The target is a biotin/lipoyl attachment protein from bacteria, and the chain shown may be one domain of it. Proteins of this family carry their cofactor on a lysine.

Target sequence: MATTEVTSEVIGSVWKVEKAAGDALAEGDLIMILESMKMEIPVEAPVAGTLSELKVAPEDSVEEDQVLCLIES

The site is a patch of strands and loops. Its strands supply W15, K16, I33, E35, M39, E40, P42 and E44; its loops supply E18, G28, L30, K38 and E59. It therefore mixes greasy surface (W15, L30, I33, M39, P42) with many acids and two lysines. A good partner needs flat, greasy side chains for the first and polar or charged ones for the second.

The binder is an antibody Fv with a heavy chain (HC) and a light chain (LC), each numbered sequentially from its own first residue.

Starting design, HC then LC: VH: QVQLQQSGTELKKPGASVKISCKATGYNFRLSYMEWIKQRPGHGLEWIGEIFIYNGKTNYNENFKGKATFTANTSSNTVYMQLSSLTSEDSAVYYCARQGPPGPLTYWGQGTLVTVSA VL: DIVMTQSQKFMSTSVGDRVSVTCKASQNIRNKLAWYQEKPGQSPKTLIYSATSRYSGVPDRFTGSASGTDFTLTITNVQSEDLAEYFCQQYYSGTLTFGGGTKLEIK

At the start, HC Y27, R30, L31 and Y33 (CDR-H1), F52 and Y54 (CDR-H2) and R98, Q99 and P101 (CDR-H3) make most of the contacts. LC K32 (CDR-L1) pairs with E59, and LC Y49 (framework) hydrogen-bonds to K38. Every structure and every outcome below is computed, not measured, so whether any of these designs really binds is unknown. Each step tests its replacements on the current lead, which at first is the starting design.

### Step 1: HC G100K

Does the binder bind the target better with G100K in CDR-H3?

Prediction: No, about the same. The current lead stays as it is. G100 has no side chain and only grazes the target's W15 and E40. K100 reaches the backbone of K38 with a hydrogen bond, and HC L31 now also touches I33, but HC Y27 loses its hydrogen bond to E40. The gains and the loss may roughly cancel.

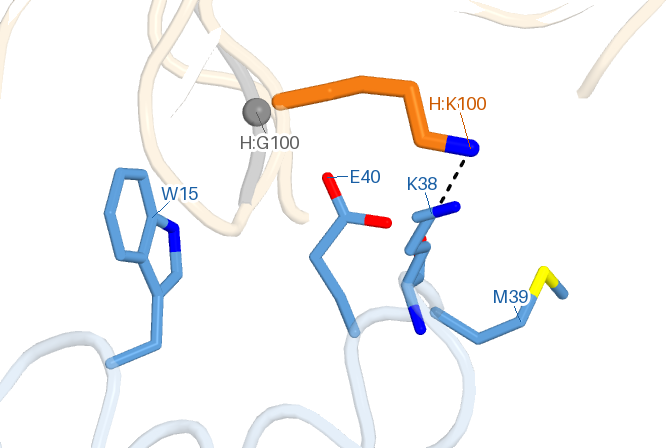
HC G100K, with the old side chain in gray, the new one in orange and the target's W15, K38, M39 and E40 in blue. Dashes in these pictures mark polar contacts in a single prediction; the text counts only contacts that most of the models share.

### Step 2: HC G100D

At the same glycine, does the G100D variant bind the target more tightly than the current lead does?

Prediction: No, far less tightly. G100 stays in the lead. The glycine sits lightly against W15 and E40; with D100, the model finds no placement it trusts, so there are no new contacts to read. A likely reason is charge: aspartate brings a negative side chain close to the acidic E40.

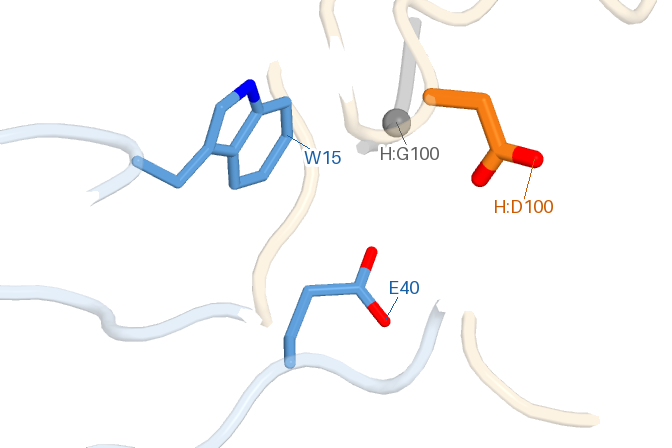
HC G100D beside the target's W15 and E40.

### Step 3: HC Y33A, HC G100R and LC Y49F

Up, down or flat: how does this trio affect binding?

Prediction: Down, by a large margin. None of the three is kept. In the lead, HC Y33 in CDR-H1 lies against K16 and hydrogen-bonds to E18, G100 makes only light contact, and LC Y49 hydrogen-bonds to K38. The variant has no reliable pose. Y33A removes a ring and a hydroxyl, and Y49F removes a hydroxyl, so polar contacts are probably lost, but the three changes cannot be told apart.

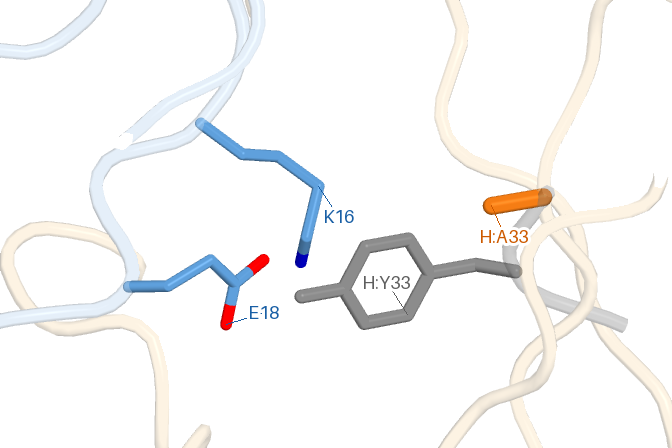
HC Y33A beside the target's K16 and E18.

### Step 4: HC S32R, HC F52Y and LC K32D

How do these three replacements rate as a modification to the binder's binding?

Prediction: Harmful, most likely, and strongly so. The current lead is unchanged. HC S32 (CDR-H1) merely brushes E40, HC F52 (CDR-H2) packs against E18, L30 and I33, and LC K32 forms a salt bridge with E59. No dependable pose emerges for the variant. K32D is a plausible contributor, since it sets an acid opposite an acid, but the result belongs to the group.

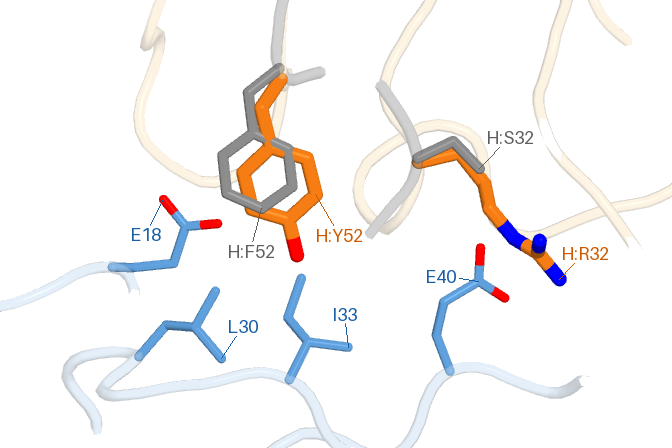
HC F52Y and HC S32R, laid onto the earlier design's pose, with the target's E18, L30, I33 and E40.

### Step 5: HC Q99M

Does the binder bind the target better with Q99M in CDR-H3?

Prediction: No, far worse. Q99 remains. In the lead this glutamine rests against W15. Methionine is of similar length and greasy, so it might seem suited to a tryptophan, yet the model cannot settle on a pose for it. The contacts don't explain why.

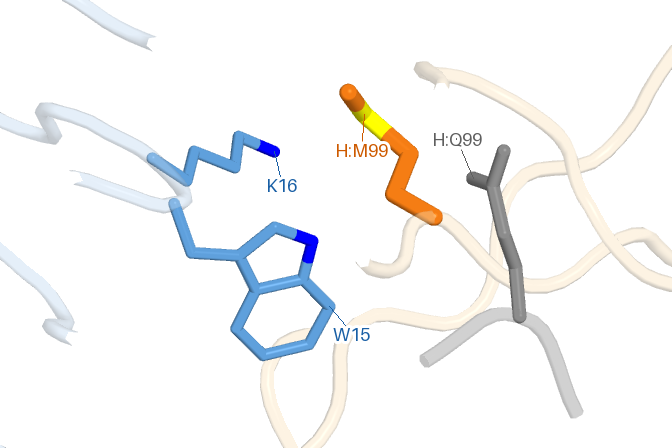
HC Q99M beside the target's W15 and K16.

### Step 6: HC R98Y

Does the R98Y variant, also in CDR-H3, bind the target more tightly than the current lead does?

Prediction: Yes, more tightly. R98Y is carried forward, and the design containing it becomes the current lead. R98 held E40 through a salt bridge. Y98 gives up that charge pairing but both hydrogen-bonds to E40 and packs against it. Tyrosine's mix of a polar hydroxyl and a broad ring probably suits this spot better than charge alone.

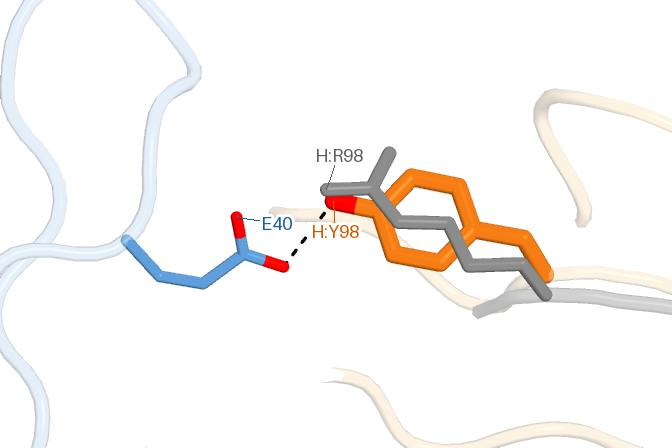
HC R98Y beside the target's E40.

### Step 7: HC Y98Q

Up, down or flat: how does replacing the new tyrosine with glutamine affect binding?

Prediction: Down, and far down. Y98 stays. The tyrosine hydrogen-bonds to E40 and packs on it; with Q98, the predicted complex has no trustworthy arrangement. Glutamine can still hydrogen-bond but has no ring, which hints that the aromatic surface matters here.

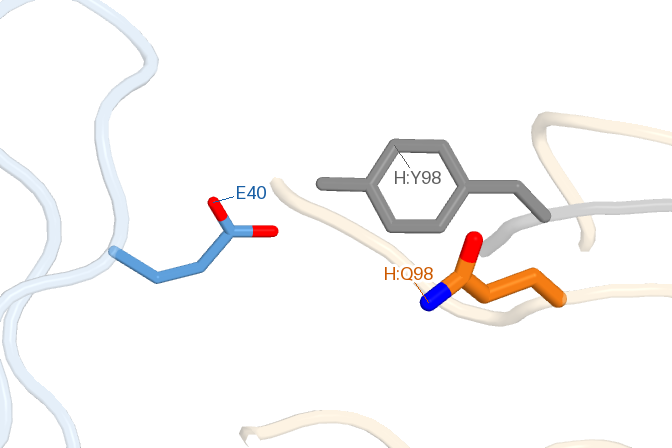
HC Y98Q beside the target's E40.

### Step 8: HC L31Y, LC R30N and LC K32R

How do these replacements, one in CDR-H1 and two in CDR-L1, rate together as a modification to the binder's binding?

Prediction: Beneficial, most likely. All three are carried forward into a new current lead. HC L31 packed on L30, E40 and P42; Y31 keeps L30 and P42 and adds a hydrogen bond to E44, while HC R30 loses its salt bridge with that same acid. LC R32 keeps the salt bridge that K32 made with E59 and also packs against it. LC residue 30 has no steady target contact before or after. Tyrosine's pairing of ring and hydroxyl may help at HC 31, but the gain cannot be assigned to any one change.

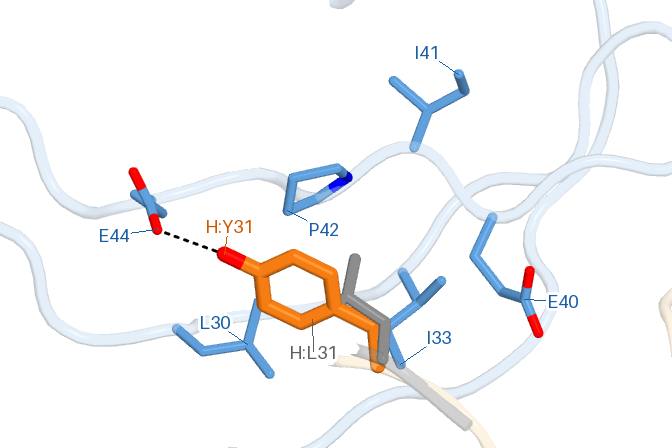
HC L31Y beside the target's L30, I33, E40, I41, P42 and E44.

### Step 9: HC P101Y

Does the binder bind the target better with P101Y in CDR-H3?

Prediction: No, far worse. The proline is retained. P101 is in a crowded spot, touching W15, E35, M39 and E40. With Y101, the model offers no pose worth reading. The much larger side chain probably doesn't fit where a compact one already meets four target residues.

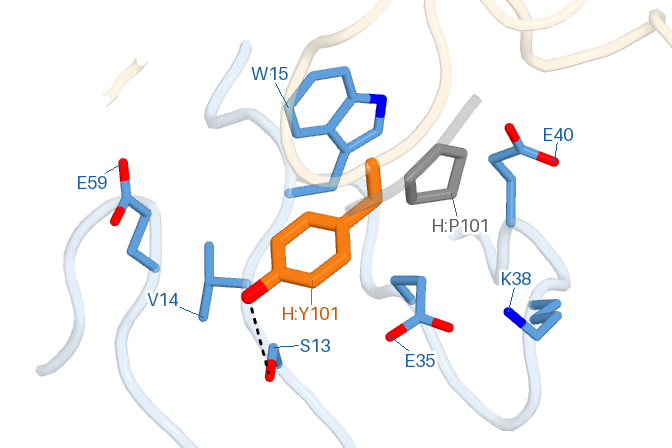
HC P101Y among the target's S13, V14, W15, E35, K38, E40 and E59.

### Step 10: LC Y49I

Does the Y49I variant, changed in the light-chain framework, bind the target more tightly than the current lead does?

Prediction: No, just about as tightly. The lead keeps Y49. In this lead the tyrosine packs on K38, whereas I49 hardly meets it. Losing that packing costs little, so the tyrosine was probably contributing little there.

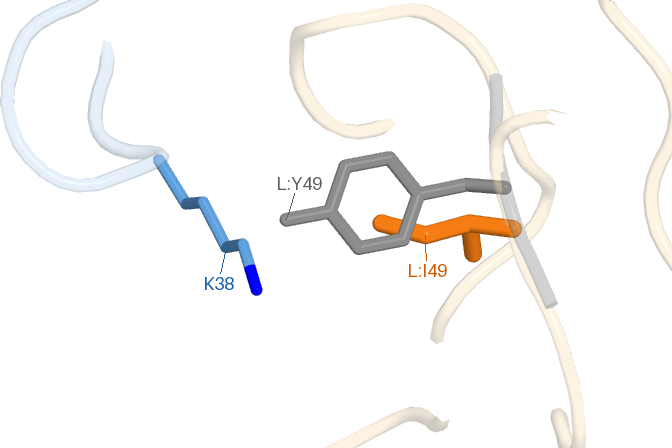
LC Y49I beside the target's K38.

### Step 11: HC G100F

Up, down or flat: how does G100F in CDR-H3 affect binding?

Prediction: Down. The current lead keeps its glycine. G100 only skims W15, while F100 packs on K38. HC S32 also picks up a hydrogen bond to E40, but HC P101 loses its packing on M39. Greater bulk at 100 may disturb its neighbor, and the added contacts don't make up for it.

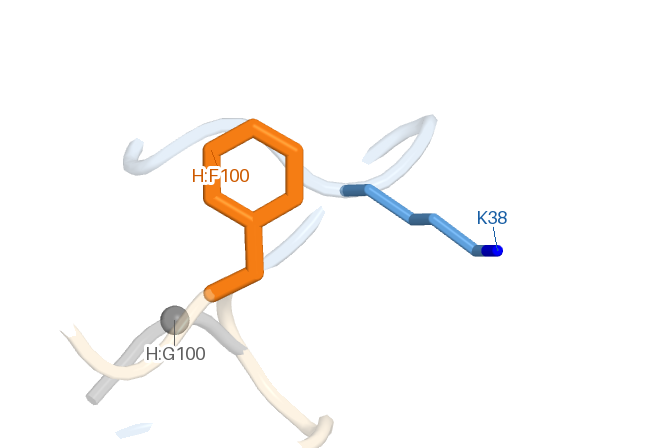
HC G100F beside the target's K38.

### Step 12: HC F52I, HC Y54W and HC Q99M

How does this set, two in CDR-H2 and one in CDR-H3, rate as a modification to the binder's binding?

Prediction: Harmful, most likely, and severely. Nothing is carried forward. F52 packs on E18, L30 and I33, but I52 has no steady target contact. W54 still covers L30 as Y54 did, and M99 still lies on W15 as Q99 did. Elsewhere, HC Y27 loses both its hydrogen bond to E40 and its packing there, and HC K57 loses its salt bridge with E18. Isoleucine lacks phenylalanine's ring and reach, a likely part of the trouble, though the three changes are not separated.

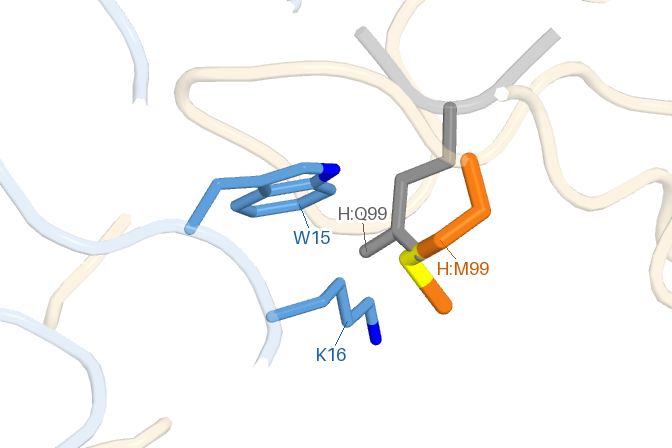
HC Q99M beside the target's W15 and K16.

### Step 13: HC Y31K

Does the binder bind the target better with Y31K in CDR-H1?

Prediction: No, far worse. Y31 stays in place. It packs on L30 and P42 and hydrogen-bonds to E44. Lysine's positive charge might look attractive near that acid, but the variant yields no convincing pose. Lysine has no ring to lay on L30 and P42, which may be what is missed.

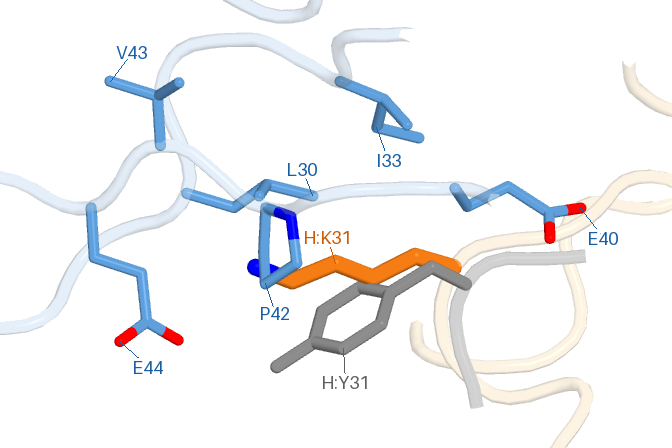
HC Y31K, laid onto the earlier design's pose, with the target's L30, I33, E40, P42, V43 and E44.

### Step 14: HC S32G, HC Y33F and HC P102R

Does this triple variant, with two changes in CDR-H1 and one in CDR-H3, bind the target more tightly than the current lead does?

Prediction: No, far less tightly. The lead is untouched. Y33 packs on K16 and hydrogen-bonds to E18; F33 packs on W15 and K16 without that bond. Residue 32 makes only slight contact either way, moving from E40 to W15. P102 grazes W15 and K38, while R102 forms a salt bridge with E35 and packs on K38. HC Y54 gains a hydrogen bond to the backbone of L30, but packing disappears between HC Y98 and E40, HC Q99 and W15, and HC P101 and M39. The missing hydroxyl at 33 may contribute, but the trio can't be untangled.

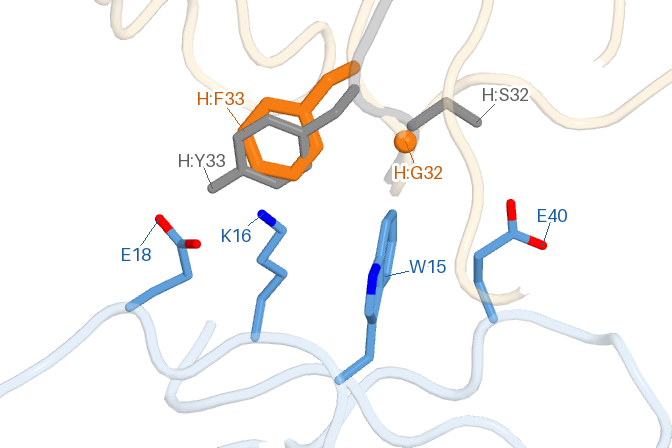
HC Y33F and HC S32G beside the target's W15, K16, E18 and E40.

### Step 15: LC Y49D

Up, down or flat: how does Y49D in the light-chain framework affect binding?

Prediction: Up. Y49D is carried forward, giving a new current lead. Y49 packed on K38; D49 forms a salt bridge with it. Opposite charges meeting is the likely reason, and it fits the earlier finding that isoleucine here made little difference.

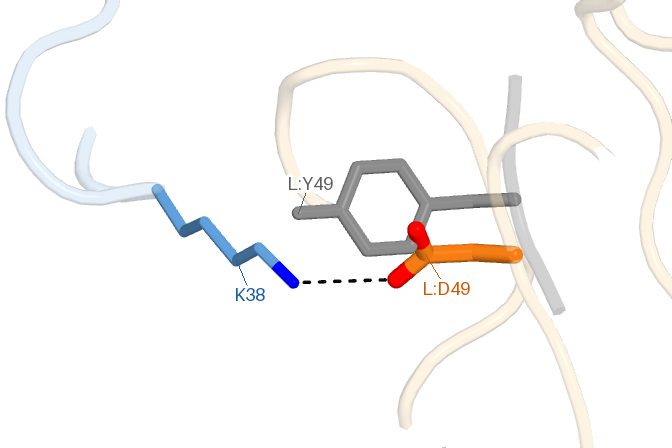
LC Y49D beside the target's K38.

### Step 16: HC G103R

How does G103R, near the end of CDR-H3, rate as a modification to the binder's binding?

Prediction: Harmful, most likely, by a wide margin. G103 is kept. The glycine barely meets W15, and R103 packs on it. Meanwhile LC R32 loses its packing on E59 and LC D49 its salt bridge with K38. A large side chain here probably upsets the light chain's fit.

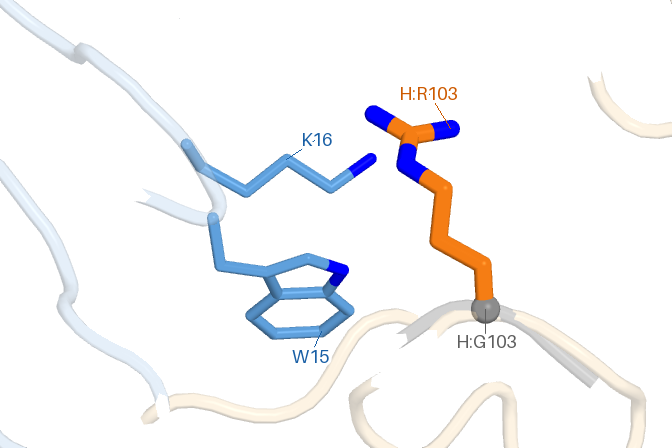
HC G103R beside the target's W15 and K16.

### Step 17: LC Y92G

Does the binder bind the target better with Y92G in CDR-L3?

Prediction: No, about the same. The current lead stands. Y92 makes only a glancing contact with E59, and G92 makes no steady one. So little is touched that little seems to be lost.

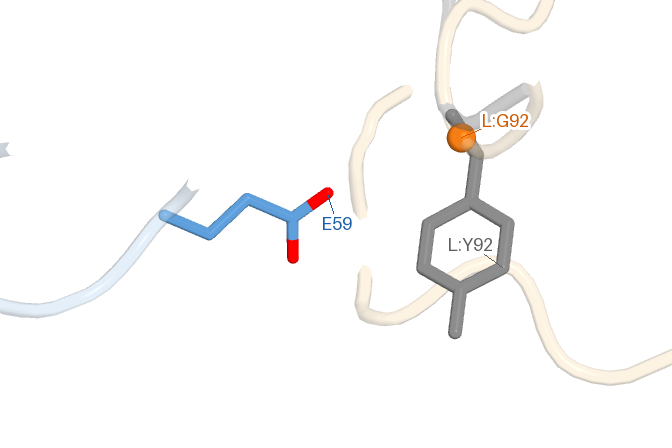
LC Y92G beside the target's E59.

### The final design

The best design is the lead from step 15. It differs from the start by HC L31Y and R98Y and by LC R30N, K32R and Y49D, and it is predicted to bind far better than the start.

Final design, HC then LC: VH: QVQLQQSGTELKKPGASVKISCKATGYNFRYSYMEWIKQRPGHGLEWIGEIFIYNGKTNYNENFKGKATFTANTSSNTVYMQLSSLTSEDSAVYYCAYQGPPGPLTYWGQGTLVTVSA VL: DIVMTQSQKFMSTSVGDRVSVTCKASQNINNRLAWYQEKPGQSPKTLIDSATSRYSGVPDRFTGSASGTDFTLTITNVQSEDLAEYFCQQYYSGTLTFGGGTKLEIK

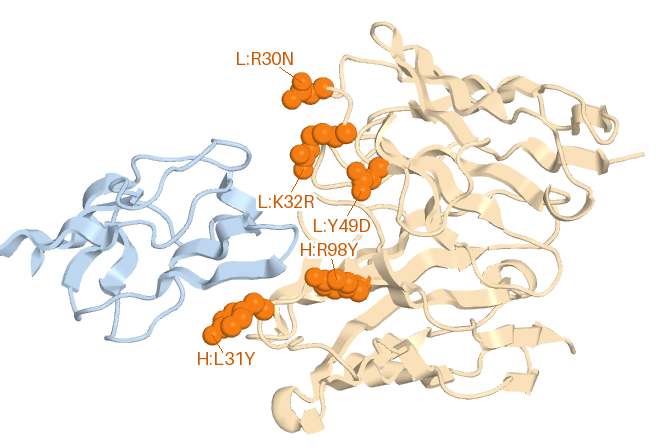
The whole final complex, with the target in pale blue, the binder in pale orange and the side chains that differ from the start as orange spheres.

### What this target wants from a binder

The predictions favor a heavy chain that meets the site with aromatic side chains, several of them also able to hydrogen-bond. At HC 98, tyrosine against E40 is preferred to arginine or glutamine. At HC 31, tyrosine over L30 and P42, near E44, is clearly favored over lysine; its edge over leucine was seen only alongside other changes. HC Y33 (K16, E18) and F52 (E18, L30, I33) look worth keeping, though they were altered only in groups.

In CDR-H3, the predictions favor leaving Q99 on W15 and the compact P101 among its four neighbors. HC 100 is best kept small: lysine is tolerated, phenylalanine hurts and aspartate hurts badly. Arginine at HC 103 is also best avoided.

The light chain's part is charge. An acid at LC 49 to meet K38 is favored, and a basic residue at LC 32 suits E59, with arginine's advantage over lysine not isolated. LC 92 appears to matter little.

The broad lesson is to match charge where a lone lysine or acid is within reach, to lay rings on the greasy patch and on E40, and to avoid bulk where the loop already fits closely.